Designing a minibinder against the antirestriction protein ArdC

The target is the antirestriction protein ArdC from Litorivivens, or possibly one domain of it. The site spans a helical region and the strand beside it, and combines hydrophobic side chains, including a tryptophan, with several acidic ones. All structures and binding outcomes here are computed predictions, not measurements.

Target sequence: MIRHFVLLKWNQTLSEEQLTTFNAAYAALPEQVTSIRNIAHGPDKQFYPGNYDYVLMLDFDNKADLDDYVASPAHAELLEKVVGPFLEGWAIAQIEI

Starting binder, 84 residues: MVEELKELLREYGGNPYALVAAGFAALRALRESGAPPEVLDRLRRLIIRHMLRVYRAHVGGEEVSEEELRRMVEELEREVEEAQ

The binder meets the site with two helices. On helix 2, Y17, V20 and F24 touch target W90, while R28 and R31 reach target E88. On helix 3, R44, I48, M51, L52, Y55 and V59 run along the target's helical region, from P85 to D67. Each round mutates the parent, meaning the best design so far.

1. L52->I, on binder helix 3, is predicted to be very harmful. The leucine rests against target A76, L79 and E80, whereas the isoleucine variant cannot be placed reliably on the target. The two side chains have the same size and similar hydrophobicity, so shape is the likely issue: isoleucine branches closer to the backbone. The starting design remains the parent.

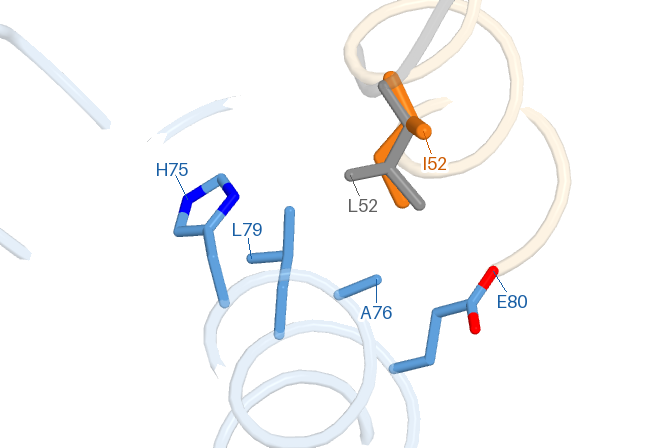
L52->I overlaid on the parent's pose, with the old side chain in gray, the new one in orange, and target H75, A76, L79 and E80 in blue. These views use one predicted model apiece and draw its polar contacts as dashes; only those that persist from model to model count as bonds in the text.

2. F24->N, on helix 2, is predicted to do great harm. The phenylalanine lies across target L87, E88, G89 and W90, and with asparagine no convincing complex forms. Because glycine has no side chain, target G89 probably leaves room for a broad ring, a space that a small polar amide fills poorly.

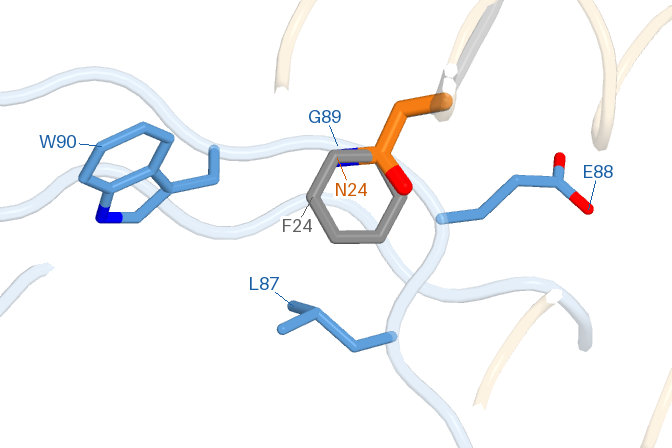
F24->N overlaid on the parent's pose, beside target L87, E88, G89 and W90.

3. Together, Y55->E and V59->A on helix 3 are predicted to be helpful. The tyrosine touches target V70, H75, W90 and I92 and hydrogen bonds to W90. Glutamate stays against target V70 and W90 but bonds to H75, whose ring is a natural partner for a carboxylate. At binder position 59, alanine keeps valine's contact with target D67 and gives up A71. The new bond may contribute, but neither mutation is tested alone, so neither can take the credit. Both pass into the new parent.

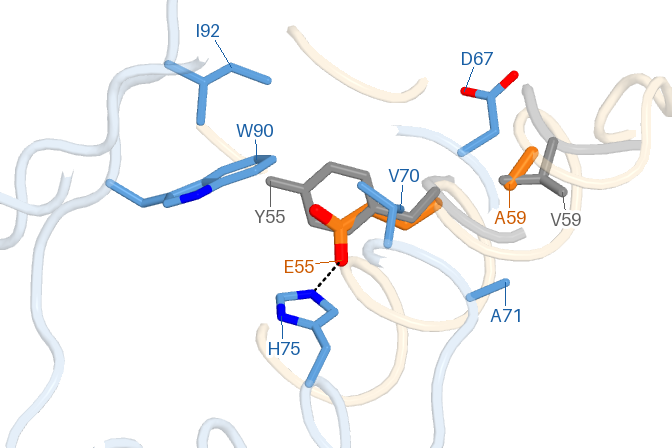
Y55->E and V59->A, with target D67, V70, A71, H75, W90 and I92.

4. On helix 2, R31->H is predicted to be harmless, leaving the design about level with its parent. Both side chains touch target N11 and E88, and histidine replaces arginine's salt bridge to E88 with a hydrogen bond. That polar link appears to be an adequate substitute. With no clear gain, the parent keeps R31.

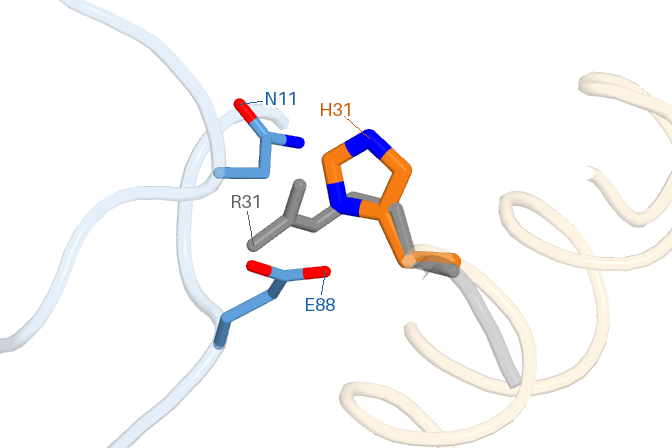
R31->H, with target N11 and E88.

5. At the same position, R31->Q is predicted to be very harmful. Where arginine pairs with target E88 and touches N11, the glutamine variant has no dependable binding arrangement. Glutamine can donate hydrogen bonds, as histidine can, so that ability alone seems insufficient. The geometry of the donor may matter, or the capacity to carry positive charge, which histidine has in part and glutamine lacks.

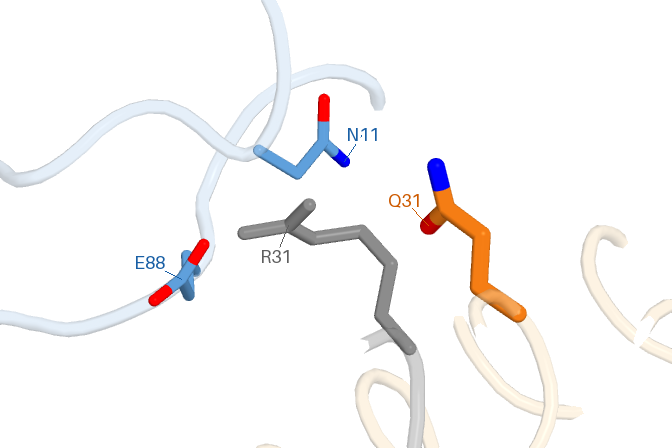
R31->Q, with target N11 and E88.

6. The prediction for F24->E is strongly harmful. Of the target stretch from L87 to W90 that the ring covers, glutamate touches only W90. Elsewhere, binder Y17 leaves target W90, binder E55 loses its bond to target H75, and binder R44 moves its hydrogen bond from the backbone of target G84 to that of L87. As with asparagine, lost hydrophobic coverage is the likely cause, perhaps worsened by placing an acid near target E88.

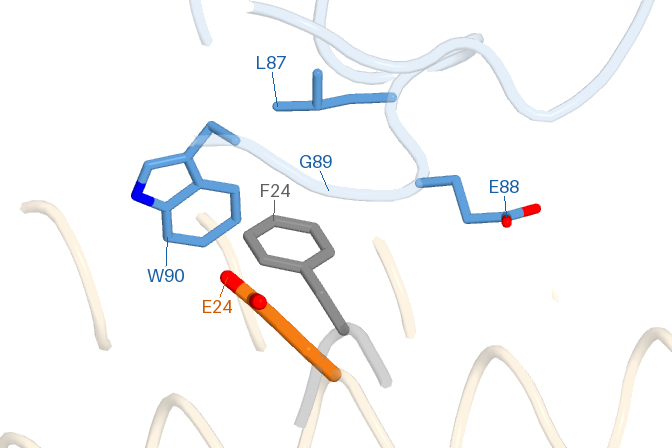
F24->E, with target L87, E88, G89 and W90.

7. L52->F is predicted to be highly harmful. Phenylalanine still meets target A76 and L79 but no longer E80, and the bond between binder E55 and target H75 disappears. Position 55 is about one helical turn away, so the bulkier ring may disturb the seating of this part of the helix. Taken with round 1, this suggests that hydrophobicity is not enough here.

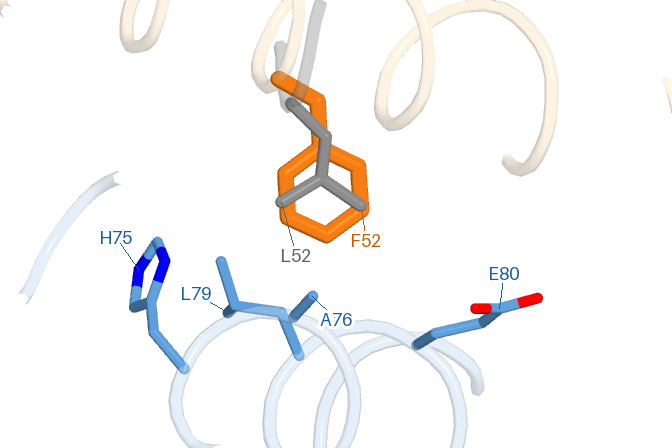
L52->F, with target H75, A76, L79 and E80.

8. R56->Y, on helix 3, is predicted to help. The arginine only grazes target A71 and A76, and the tyrosine makes no lasting contact, so direct interactions do not explain the gain. The changes lie elsewhere: binder Y17 gains a hydrogen bond to the backbone of target I92, binder M51 reaches target L87, and binder E55 settles against target H75, while binder I48 leaves target G84. The binder may be sitting a little differently as a whole. Y56 joins the parent.

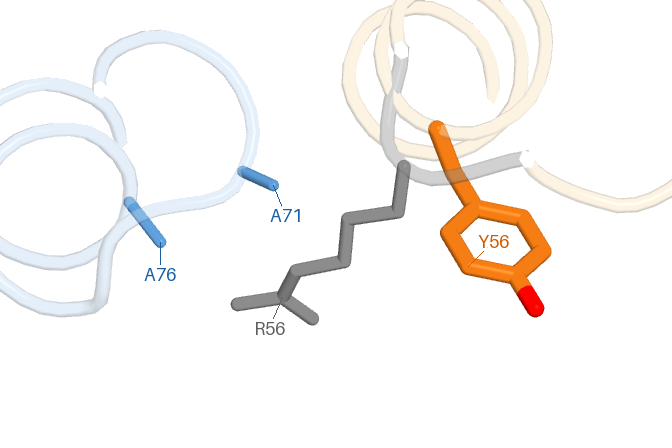
R56->Y, with target A71 and A76.

9. For R44->K, on helix 3, the predicted effect is very harmful. Arginine lies against target G84 and P85, and the lysine variant finds no trustworthy fit. Since the positive charge is preserved, the position probably relies on arginine's longer reach or its flat guanidinium group, which suits both packing and bonding to backbone carbonyls.

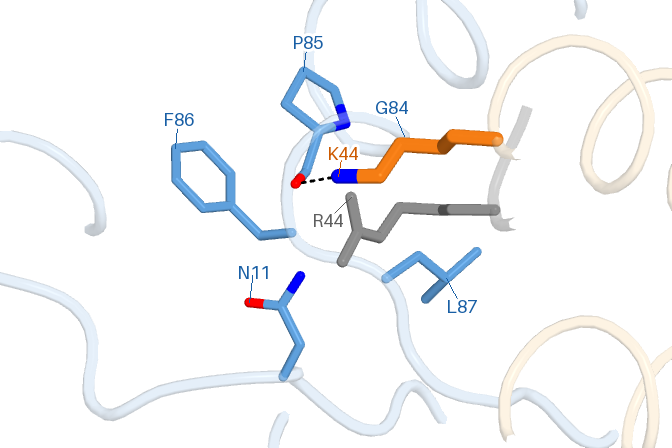
R44->K, with target N11, G84, P85, F86 and L87.

10. M51->T, on helix 3, is predicted to be severely harmful. Methionine extends among target L79, L87 and W90. Threonine retains L79 and W90 but misses L87, and binder Y17 loses its bond to target I92, although binder I48 picks up target E80. A short, branched, partly polar side chain probably cannot fill this hydrophobic patch as a long, flexible one does.

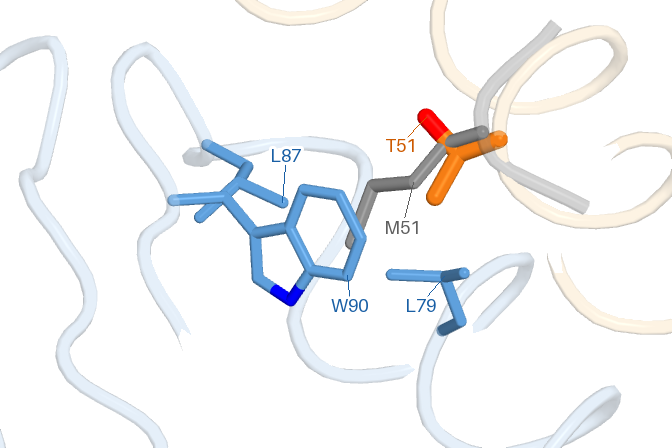
M51->T, with target L79, L87 and W90.

11. R31->M is predicted to cause serious harm. The parent's arginine touches target N11 and forms a salt bridge with E88, while the variant's placement is uncertain. Methionine offers much of arginine's length but has neither a charge nor a side-chain hydrogen bond donor. This supports the inference that target E88 needs a suitable polar partner here.

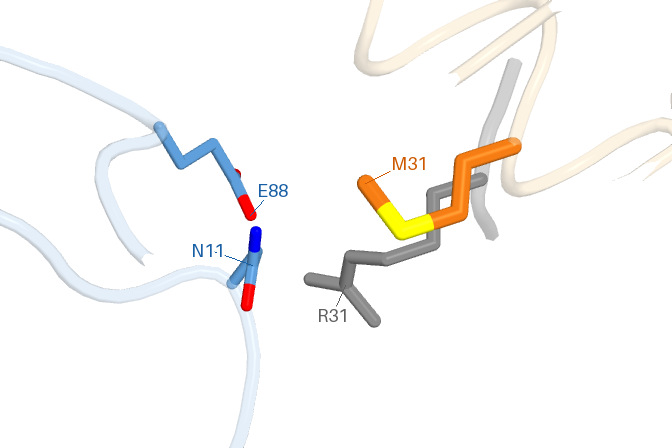
R31->M, with target N11 and E88.

12. On helix 2, Y17->F is predicted to be very harmful. Tyrosine touches target W90 and I92 and hydrogen bonds to the I92 backbone, whereas phenylalanine keeps only the W90 contact. Helix 3 contacts shift too, and a new bond from binder R44 to the backbone of target P85 does not make up the loss. The mutation removes only a hydroxyl, which suggests that this group anchors the binder to the target strand.

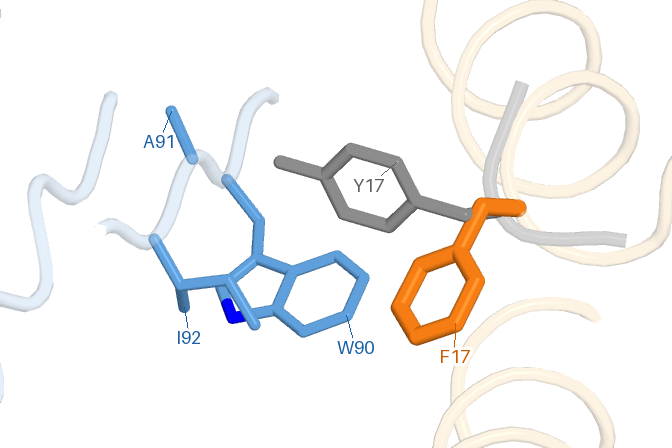
Y17->F, with target W90, A91 and I92.

13. L52->A comes out as strongly harmful in the prediction. Leucine's contacts with target A76, L79 and E80 all vanish, and binder E55 disengages from target H75. The backbone of binder H58 gains a bond to target K63, and binder R28 is no longer near the like charge of target K9, but these changes do not compensate. Alanine is presumably too small, so this position appears sensitive to both size and shape.

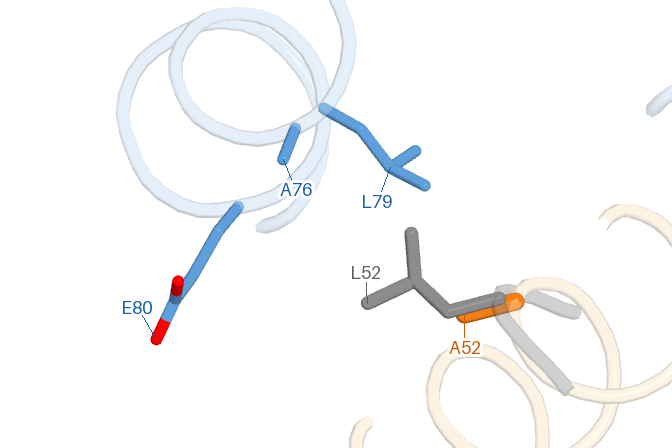
L52->A, with target A76, L79 and E80.

14. The pair F24->V and R31->N is predicted to be very harmful. In the parent, these helix 2 residues cover target L87 through W90 and engage target N11 and E88. The variant yields no credible complex. Valine is much smaller than the ring, and asparagine is short and uncharged. Earlier rounds make either a plausible cause, but their effects cannot be separated.

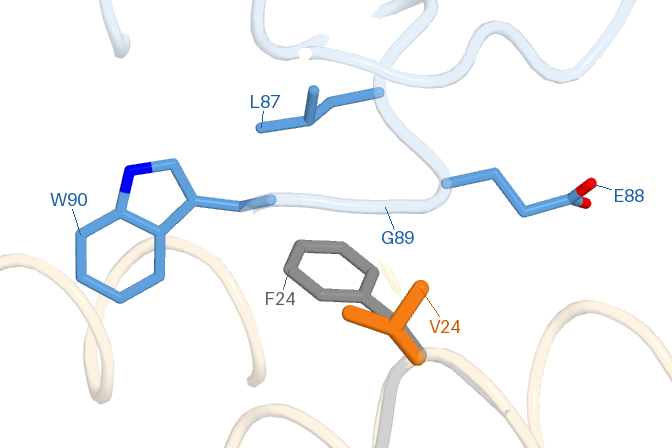
F24->V overlaid on the parent's pose, beside target L87, E88, G89 and W90.

15. L27->Y, on helix 2, is predicted to be highly harmful. The leucine only brushes target L87 and E88, yet with tyrosine the binder has no well-defined position on the target. Such light contacts do not explain the loss. The larger ring may crowd the interface or upset the packing of the binder's own helices.

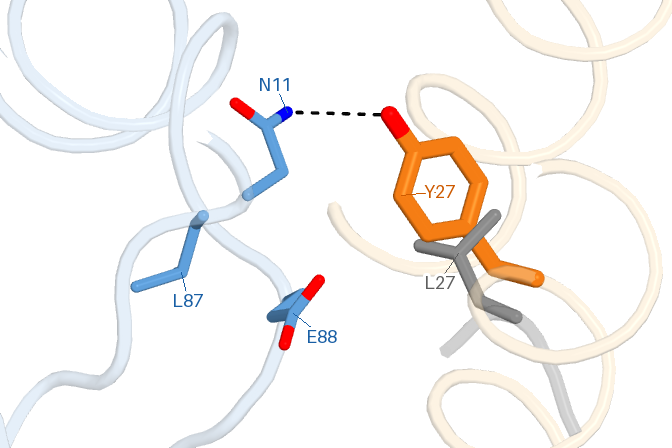
L27->Y, with target N11, L87 and E88.

16. A21->Q, on helix 2, is predicted to be helpful. Alanine makes no consistent contact, while glutamine just reaches target W90 and A91. Binder I48 also trades target L87 for G84. The longer side chain may extend the interface along the strand, though the contacts are too faint to establish a cause. Q21 is carried into the parent.

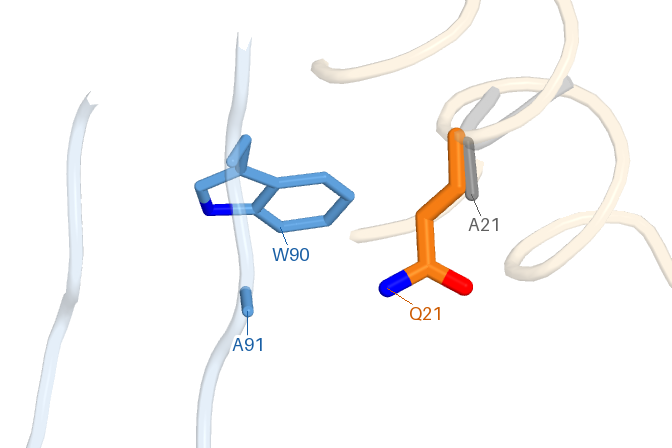
A21->Q, with target W90 and A91.

17. Combining R31->H with M51->L is predicted to be harmful. Histidine touches target N11 and E88 and hydrogen bonds to E88, but lacks arginine's salt bridge and its bond to the N11 backbone. Leucine, like threonine in round 10, keeps target L79 and W90 while missing L87, and binder Y17 again loses its bond to target I92. That parallel casts suspicion on M51->L, but histidine was harmless in a different parent, so the cause is not isolated. Neither mutation is kept.

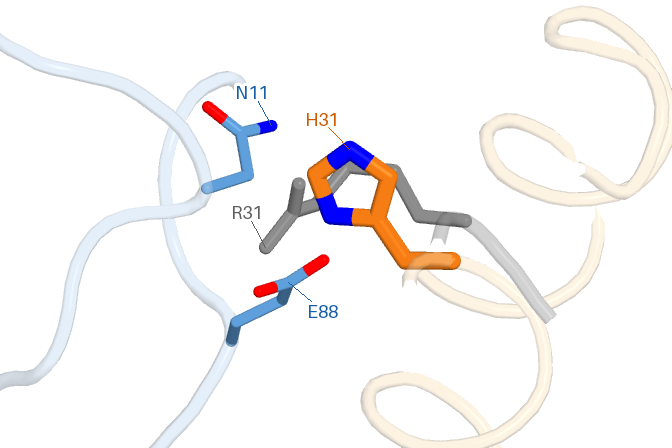
R31->H, with target N11 and E88.

The best design is the one from round 16, carrying A21->Q, Y55->E, R56->Y and V59->A. It is predicted to be far better than the starting binder, and its interface is modelled with confidence.

Final sequence: MVEELKELLREYGGNPYALVQAGFAALRALRESGAPPEVLDRLRRLIIRHMLRVEYAHAGGEEVSEEELRRMVEELEREVEEAQ

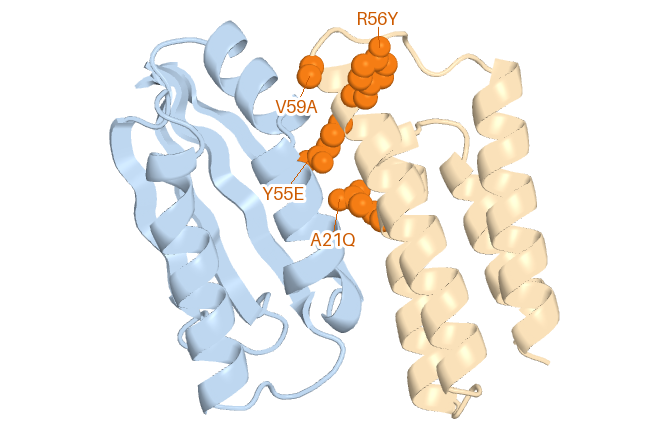
The whole final complex, with the target in pale blue, the binder in pale orange, and the side chains that differ from the start as orange spheres.

Along the target strand, the predictions favor a binder helix with two aromatic residues and a partner for an acid. Binder position 17 needs a ring against target W90 and a hydroxyl for the backbone of target I92. Position 24 needs a broad hydrophobic ring over target L87 through W90. At position 31, arginine pairs with target E88, and histidine is the only substitute tried that is tolerated.

On binder helix 3, they favor arginine at 44 beside target P85, methionine at 51 among target L79, L87 and W90, and leucine at 52 against target A76, L79 and E80. Glutamate at binder position 55, bonded to target H75, is favored together with alanine at 59. At the margins, binder Q21 and Y56 are predicted to help despite little or no direct contact.

The predictions argue against polar replacements for binder F24, glutamine or methionine at 31, a bulky ring at 27, a shorter side chain at 51, and changes of size or branching at 52. Even conservative mutations deserve caution, since Y17->F, R44->K and L52->I are each predicted to be very harmful.